User: The target is the phosphocarrier protein HPr from Actinomycetes.

Target sequence: MAQRRVTVESEVGLHARPAALFVEAAAKGGGEVTVAKGEGTPVSAKSILAVMGLDVRKGDEIVISADGEDAEELLGRLVEIANAG

Starting antibody Fv, with heavy (HC) and light (LC) chains each numbered sequentially: VH: EVQLVQSGAEVKKPGESLKISCKGSGYNLAESFFGWVRQMPGKGLEWMGMIFLLDSSTYYSEKFKVQVTISADKSISTAYLQWSSLKASDTAMYYCARELGVLERGFHYWGQGTLVTVSS VL: DIVMTQTPLSLSVTPGQPASISCRSSQSLYNSFLDDRLHWYLQKPGQSPQLLIYEVSSRASGVPDRFSGSGSGTDFTLKISRVEAEDVGVYYCMQEGLKIYTFGQGTKVEIK

Predicted starting complex, target first:
Amino acid sequence: MAQRRVTVESEVGLHARPAALFVEAAAKGGGEVTVAKGEGTPVSAKSILAVMGLDVRKGDEIVISADGEDAEELLGRLVEIANAG
Amino acid sequence: EVQLVQSGAEVKKPGESLKISCKGSGYNLAESFFGWVRQMPGKGLEWMGMIFLLDSSTYYSEKFKVQVTISADKSISTAYLQWSSLKASDTAMYYCARELGVLERGFHYWGQGTLVTVSS
Amino acid sequence: DIVMTQTPLSLSVTPGQPASISCRSSQSLYNSFLDDRLHWYLQKPGQSPQLLIYEVSSRASGVPDRFSGSGSGTDFTLKISRVEAEDVGVYYCMQEGLKIYTFGQGTKVEIK
């Protein structure tokens, strides 16, 4: 299980196309992938409704967790997407 | 079963307004991007823009962003393309197309097209 | 905007022979999660476009295995191993950017 704590820099946060790209990338991960806003309860990063329901905005902190052998690479991609745009 | 059904052909005069529609059916509709594609007579495909049905966020090609408005009514799973003032150069076939949810990219589903003819 | 350039623009093929279509982007995408966002469509005469290949090399449902896609960076290729009469039409590549998509200008494939 690997984790990344990230301050979101995307102008729209995790909404709109950045959220769609985030969920798509997470869905291609082999293990569980979760995201939480701050100290909140994690949700599945593979669910667009769950991710957008967090209401993550620019400047918010999120914690992304992934397991499996590909977890560090996947976390790097998810951080890139959270900061895209 | 996923389908995209577009509104019927239109014959208009320059300066008139127009709103055409694309109604989707099937699963994952709210999680889809609906795109609009123009094809002028005898020409290739041009991506005009798209709308994310879930939150109505829109994206436009630079060429089209001041010429048309893309909108949606998610309660009836319908995307719209509209002009405030048509020009003869707007004569074209207009397709809507849908990306299959957030899991796969590319326009997997296409409407039948709406022919718009603008002439004096 | 990114320009997608297809070559050739027109292709006349003897039935049963291979065909190859090139698509080149005007800019390289430096973003690692976008480098596989190249798709191919076919528009048969009188029909709506249909997806052939998505994400460079994945065949859409129902697409025969004589169609294949490859490439990376700025250079992409669609190949038809043995052209059949039903393959006539105009082939388009489409680049899926972060916010904007762009079609190539199309390649008309005919049987001679």

Expert: Every structure and binding effect discussed here is predicted by computation, not measured.

User: Claim: the HC Gly101Val mutant binds better than the starting template. Agree or disagree?

Expert: Agree, it is predicted to bind better and becomes the template. Glycine at this CDR-H3 position makes no lasting contact, whereas valine rests against HPr Ala20. Covering that small nonpolar side chain probably outweighs the packing lost elsewhere, at HPr Arg17 and Val23.

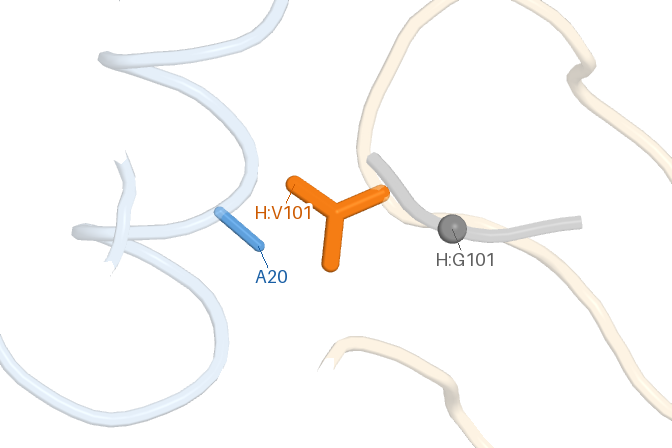
HC Gly101Val beside HPr Ala20, with the old residue gray, the new one orange and the target blue. These views use one predicted model apiece and draw its polar contacts as dashes; the text counts only contacts that most of the models share.

User: How does HC Leu54Val affect recognition of the target?

Expert: Predicted recognition suffers. Leucine in CDR-H2 spans HPr Ile48, Leu49 and Met52, while valine reaches only Met52. It seems too short for this hydrophobic patch.

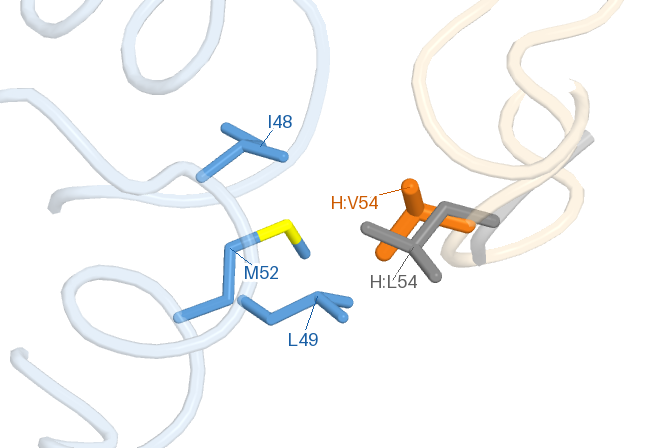
HC Leu54Val with HPr Ile48, Leu49 and Met52.

User: Is LC Ser32Lys predicted to improve on the template?

Expert: No, it is a large predicted step backward. This CDR-L1 serine hydrogen-bonds to HPr Glu80 through both backbone and side chain. Lysine might seem a natural partner for glutamate, but the mutant has no reliable bound model, perhaps because the site needs something short.

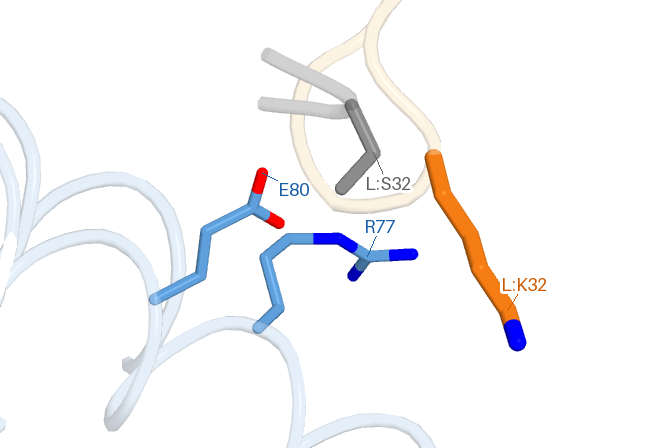
LC Ser32Lys laid onto the template's pose, with HPr Arg77 and Glu80.

User: Predict the effect of LC Ser32His/Glu96Tyr on complex formation.

Expert: Complex formation is predicted to be strongly disfavoured. The mutations replace the serine bonded to HPr Glu80 and the CDR-L3 glutamate that forms a salt bridge with HPr Arg17. No dependable structure emerges, and either change could be responsible.

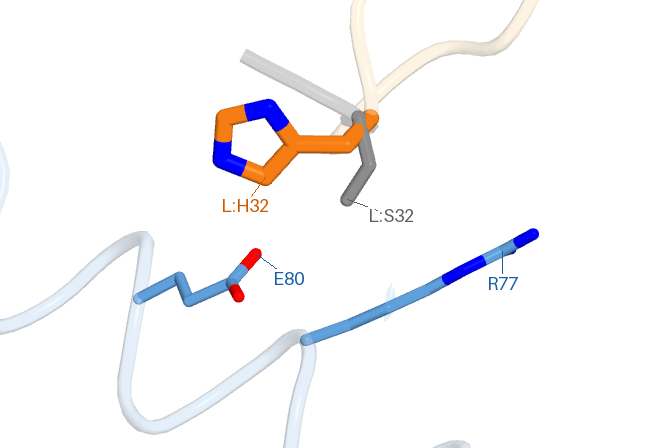
LC Ser32His with HPr Arg77 and Glu80.

User: What's the binding verdict on HC Asp55Ile?

Expert: Unfavourable, with much weaker predicted binding. The CDR-H2 aspartate hydrogen-bonds to the backbone of HPr Ala16 and touches HPr Met52. Isoleucine's side chain cannot make that bond, which may explain why the mutant's placement is uncertain.

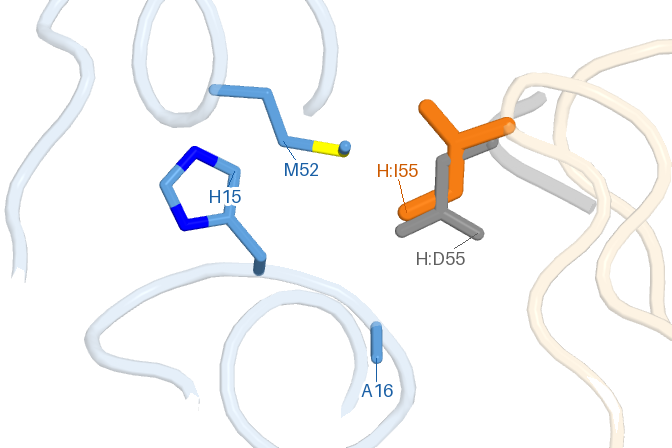
HC Asp55Ile laid onto the template's pose, with HPr His15, Ala16 and Met52.

User: Claim: HC Glu31Met/Tyr59Gly binds better than the template. Agree or disagree?

Expert: Disagree; it is predicted to bind far worse. In the template, HC Glu31 lies against HPr Ile48, while HC Tyr59 contacts HPr Arg17 and hydrogen-bonds to its backbone. Glycine offers neither ring nor hydroxyl, but this double mutant yields no trustworthy pose and cannot separate the two effects.

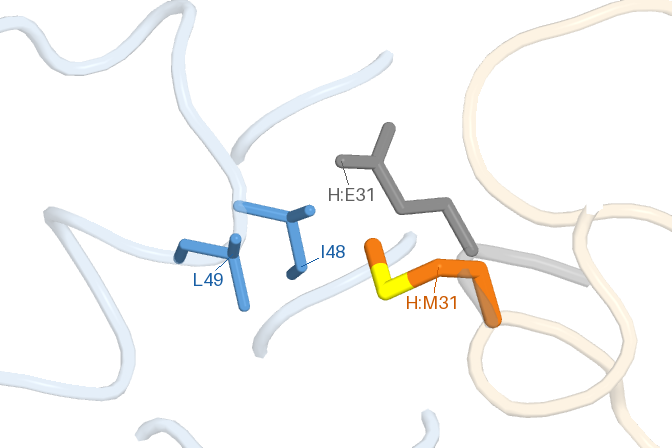
HC Glu31Met with HPr Ile48 and Leu49.

User: Help me understand how HC Tyr59Trp/LC Glu96Asp affects recognition.

Expert: Modelled recognition suffers badly. Tryptophan sits against HPr Ala16 and Arg17 but lacks tyrosine's hydrogen bond. The shorter aspartate trades the salt bridge with HPr Arg17 for a backbone hydrogen bond, and CDR-L1 loses contacts with HPr Glu80. Both mutations may contribute.

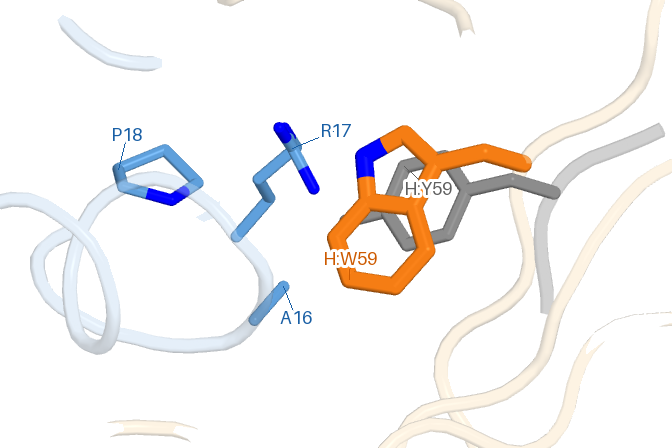
HC Tyr59Trp with HPr Ala16, Arg17 and Pro18.

User: Is LC Gly97His expected to be an improvement?

Expert: No, the prediction is a major step backward. The backbone of this CDR-L3 glycine hydrogen-bonds to HPr Arg17. Histidine may crowd or reshape the loop, though there is no credible bound structure to confirm that.

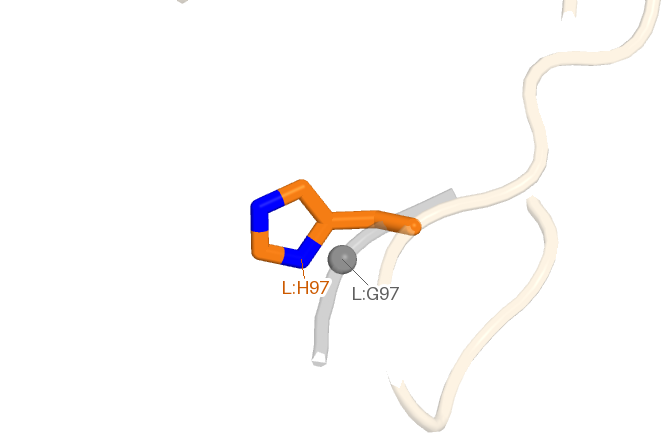
Close-up of LC Gly97His.

User: Predict what HC Tyr59Ala does to complex formation.

Expert: It is predicted to be heavily disfavoured. Alanine keeps neither the packing on HPr Arg17 nor the hydrogen bond to its backbone, and CDR-H2 also loses contacts at HPr Ile48 and Leu49. This single mutation suggests that the tyrosine itself matters, consistent with the glycine and tryptophan double mutants.

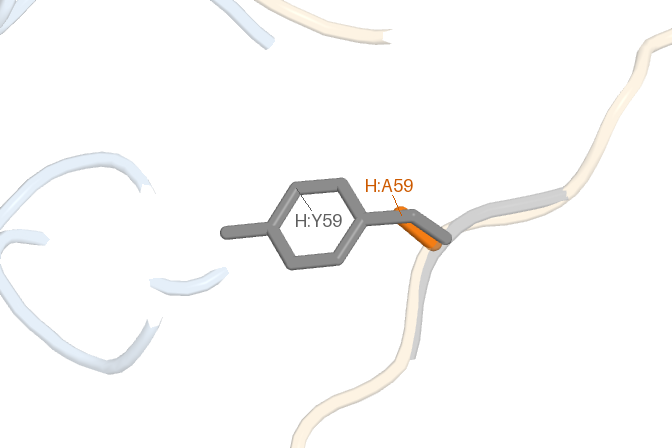
HC Tyr59Ala, with the template laid onto the mutant's pose.

User: What's the verdict on HC Val101Thr?

Expert: Unfavourable, with weaker computed binding. Both residues touch HPr Ala20, so the contacts alone do not explain it. Threonine swaps a methyl for a hydroxyl, which plausibly suits this nonpolar spot less well.

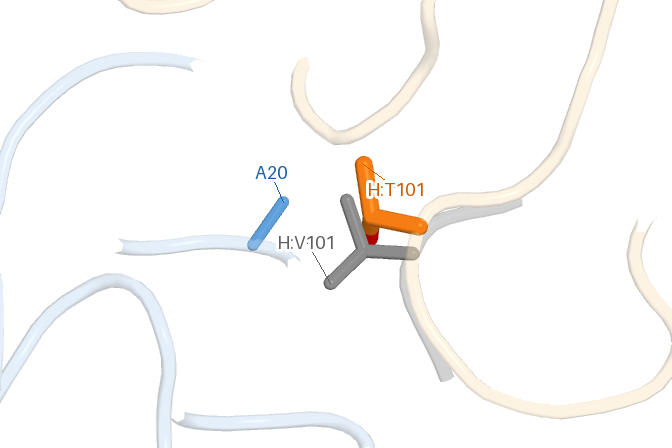
HC Val101Thr with HPr Ala20.

User: Claim: HC Leu54Ile/LC Leu34Asp is a better binder than the template. Agree or disagree?

Expert: Disagree; predicted binding is far worse. Isoleucine retains HPr Ile48 and Met52 but misses Leu49, as valine did. LC Leu34 only grazes HPr Arg17 and Leu21, and aspartate makes no stable contact there, while neighbouring LC Phe33 lets go of HPr Leu21. Lost hydrophobic packing on either chain could be the cause.

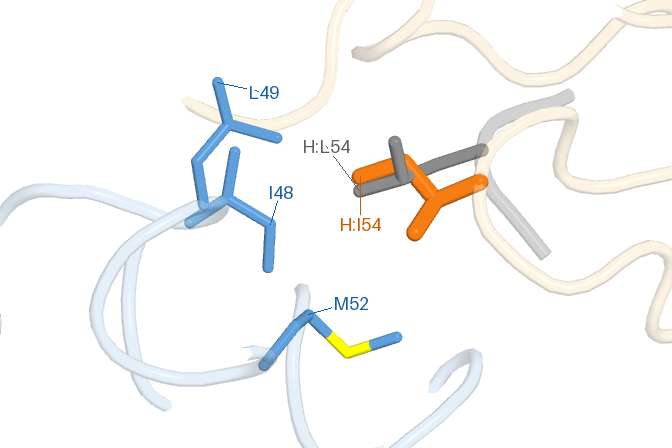
HC Leu54Ile with HPr Ile48, Leu49 and Met52.

User: What does LC Leu98Phe/Tyr101Leu do to recognition?

Expert: Predicted recognition improves, and this mutant becomes the template. Phenylalanine keeps the backbone hydrogen bond to HPr Arg17 and adds packing against HPr Pro18, Leu21, Ala84 and Gly85. LC Leu101 gives up tyrosine's hydrogen bond to HPr Arg17 and only brushes it, while HC Met50 gains contact with that arginine. This pair alone cannot show which mutation helps.

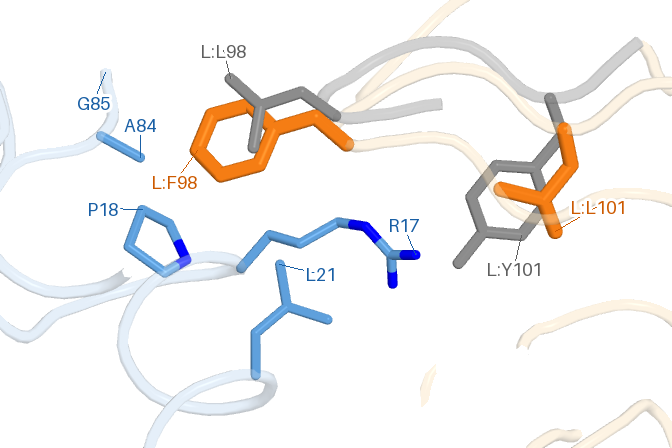
LC Leu98Phe/Tyr101Leu with HPr Arg17, Pro18, Leu21, Ala84 and Gly85.

User: Is HC Val102Thr/LC Glu55Arg predicted to improve on that template?

Expert: No, it is a large predicted setback. HC Val102 nestles against HPr Val23, Glu24 and Ala27, and LC Glu55 forms a salt bridge with HPr Lys28. Neither replacement holds a contact. Added polarity at the first site and reversed charge at the second are both plausible causes.

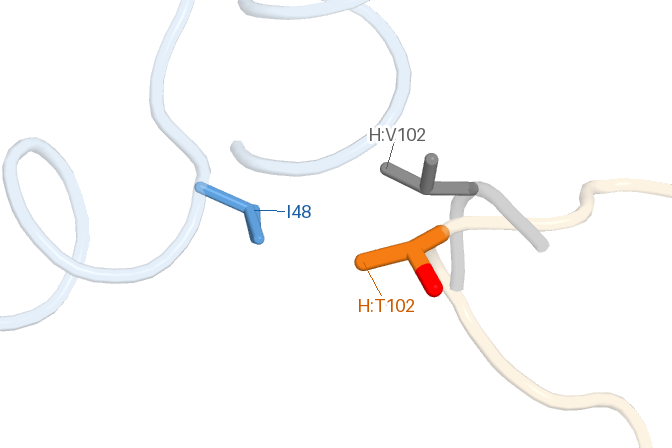
HC Val102Thr with HPr Ile48, the template laid onto the mutant's pose.

User: Predict the outcome of HC Phe33Met/LC Glu96Tyr for complex formation.

Expert: It is predicted to be strongly disfavoured. The CDR-H1 phenylalanine covers HPr Arg17 and Ala20, and methionine loses both. Tyrosine still contacts HPr Arg17 but cannot replace the salt bridge. The antibody also shifts, and HC Asp55 loses its hydrogen bond to HPr Ala16, so the damage seems to spread beyond the mutated sites.

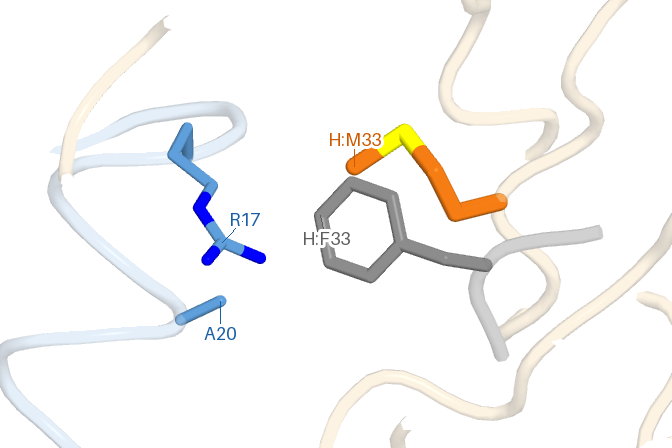
HC Phe33Met with HPr Arg17 and Ala20.

User: What's the binding verdict on HC Phe33Leu/Val101Asp?

Expert: Unfavourable, with far weaker binding expected. Both original residues touch HPr Ala20, with the phenylalanine also against Arg17 and the valine against Glu24. Losing the ring or placing an acid near that glutamate could hurt, but the mutant's bound arrangement is unresolved.

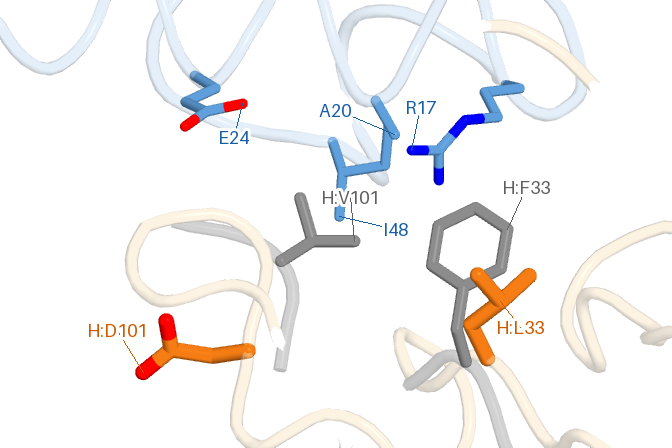
HC Phe33Leu/Val101Asp with HPr Arg17, Ala20, Glu24 and Ile48.

User: Claim: LC Phe98Leu binds better than the template. Agree or disagree?

Expert: Disagree; predicted binding is about equal, so the template stays. Leucine keeps the backbone hydrogen bond to HPr Arg17 and sheds the ring's packing at little apparent cost. That points to LC Tyr101Leu as the main source of the earlier gain, although its contacts do not reveal why.

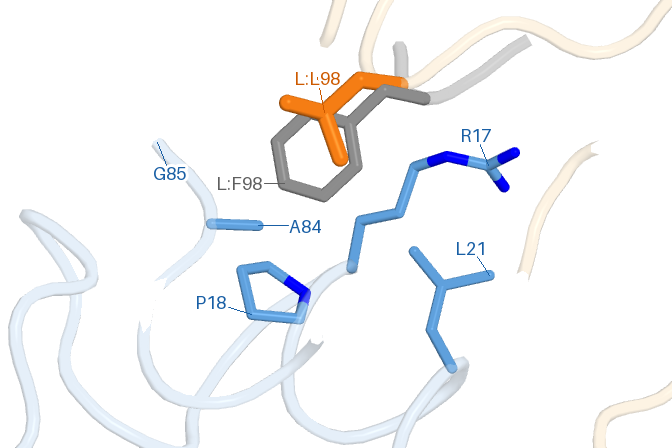
LC Phe98Leu with HPr Arg17, Pro18, Leu21, Ala84 and Gly85.

User: How does HC Glu99Lys/Glu104Asp change recognition?

Expert: Predicted recognition suffers greatly. HC Glu99 only skims HPr Arg17, and HC Glu104 has no persistent target contact. The mutant gives no convincing pose. Lysine might repel the arginine, or the mutations might disturb the shape of CDR-H3.

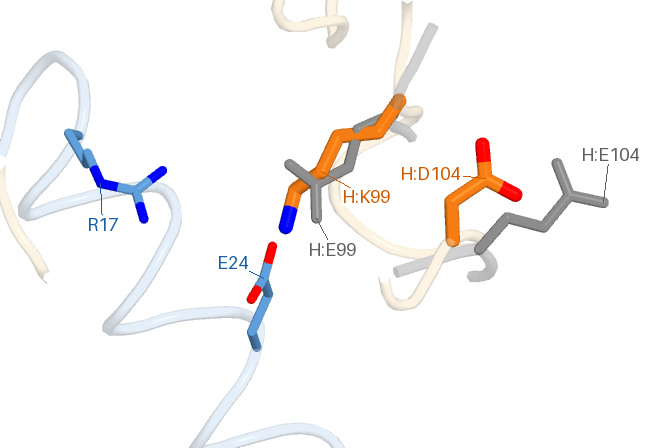
HC Glu99Lys/Glu104Asp with HPr Arg17 and Glu24.

User: Is LC Arg37Lys/Phe98Leu predicted to be an improvement?

Expert: Yes, a predicted improvement, and it becomes the template. Lysine in CDR-L1 preserves arginine's salt bridge with HPr Glu24 and its packing against HPr Leu21, but no longer puts positive charge close to HPr Arg17. LC Leu98 keeps the backbone bond to that arginine and a contact with HPr Ala84. Since LC Phe98Leu alone is about neutral, the lysine probably supplies the gain, perhaps by easing repulsion.

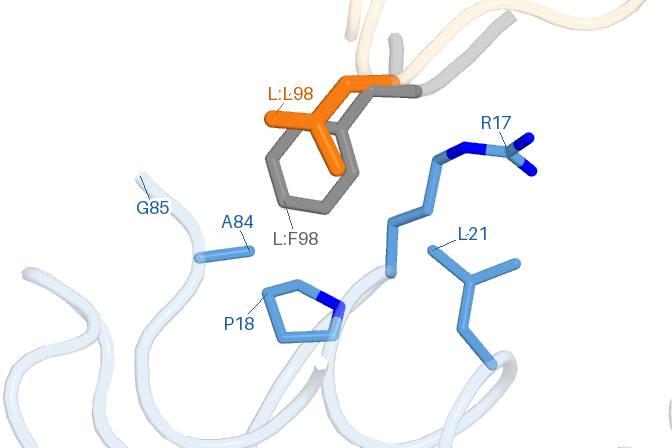
LC Phe98Leu with HPr Arg17, Pro18, Leu21, Ala84 and Gly85.

User: Which design is best overall?

Expert: The current template, which carries HC Gly101Val and LC Arg37Lys/Tyr101Leu and is predicted to bind far better than the starting antibody.

Its sequence: VH: EVQLVQSGAEVKKPGESLKISCKGSGYNLAESFFGWVRQMPGKGLEWMGMIFLLDSSTYYSEKFKVQVTISADKSISTAYLQWSSLKASDTAMYYCARELVVLERGFHYWGQGTLVTVSS VL: DIVMTQTPLSLSVTPGQPASISCRSSQSLYNSFLDDKLHWYLQKPGQSPQLLIYEVSSRASGVPDRFSGSGSGTDFTLKISRVEAEDVGVYYCMQEGLKILTFGQGTKVEIK

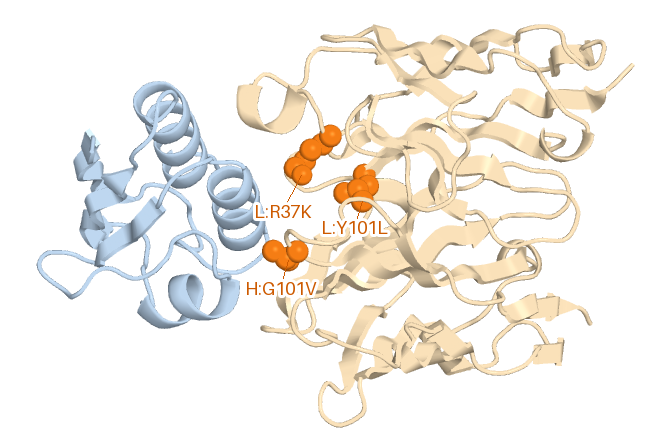
The final complex, with HPr pale blue, the antibody pale orange and the side chains that differ from the start as orange spheres.

User: What does this target want from a binder?

Expert: The predictions favour surrounding HPr Arg17 with aromatic rings at HC Phe33 and Tyr59, an acid at LC Glu96, and backbone hydrogen bonds from LC Gly97 and Leu98. Nearby, leucine appears preferable to tyrosine at LC 101.

They also favour well-fitted nonpolar side chains: HC Val101 on HPr Ala20, HC Val102 on HPr Val23 and Ala27, and HC Leu54 on HPr Leu49 and Met52. Short polar residues suit the edges, with HC Asp55 bonding to the backbone of HPr Ala16 and LC Ser32 to HPr Glu80. LC Lys37 complements HPr Glu24, while LC Asp36 and Glu55 pair with HPr Lys28.

The predictions argue against enlarging LC Ser32 or Gly97, trimming HC Leu54 or Tyr59, making HC Asp55 nonpolar or HC Val101 polar, and, more tentatively, bringing positive charge near HPr Arg17.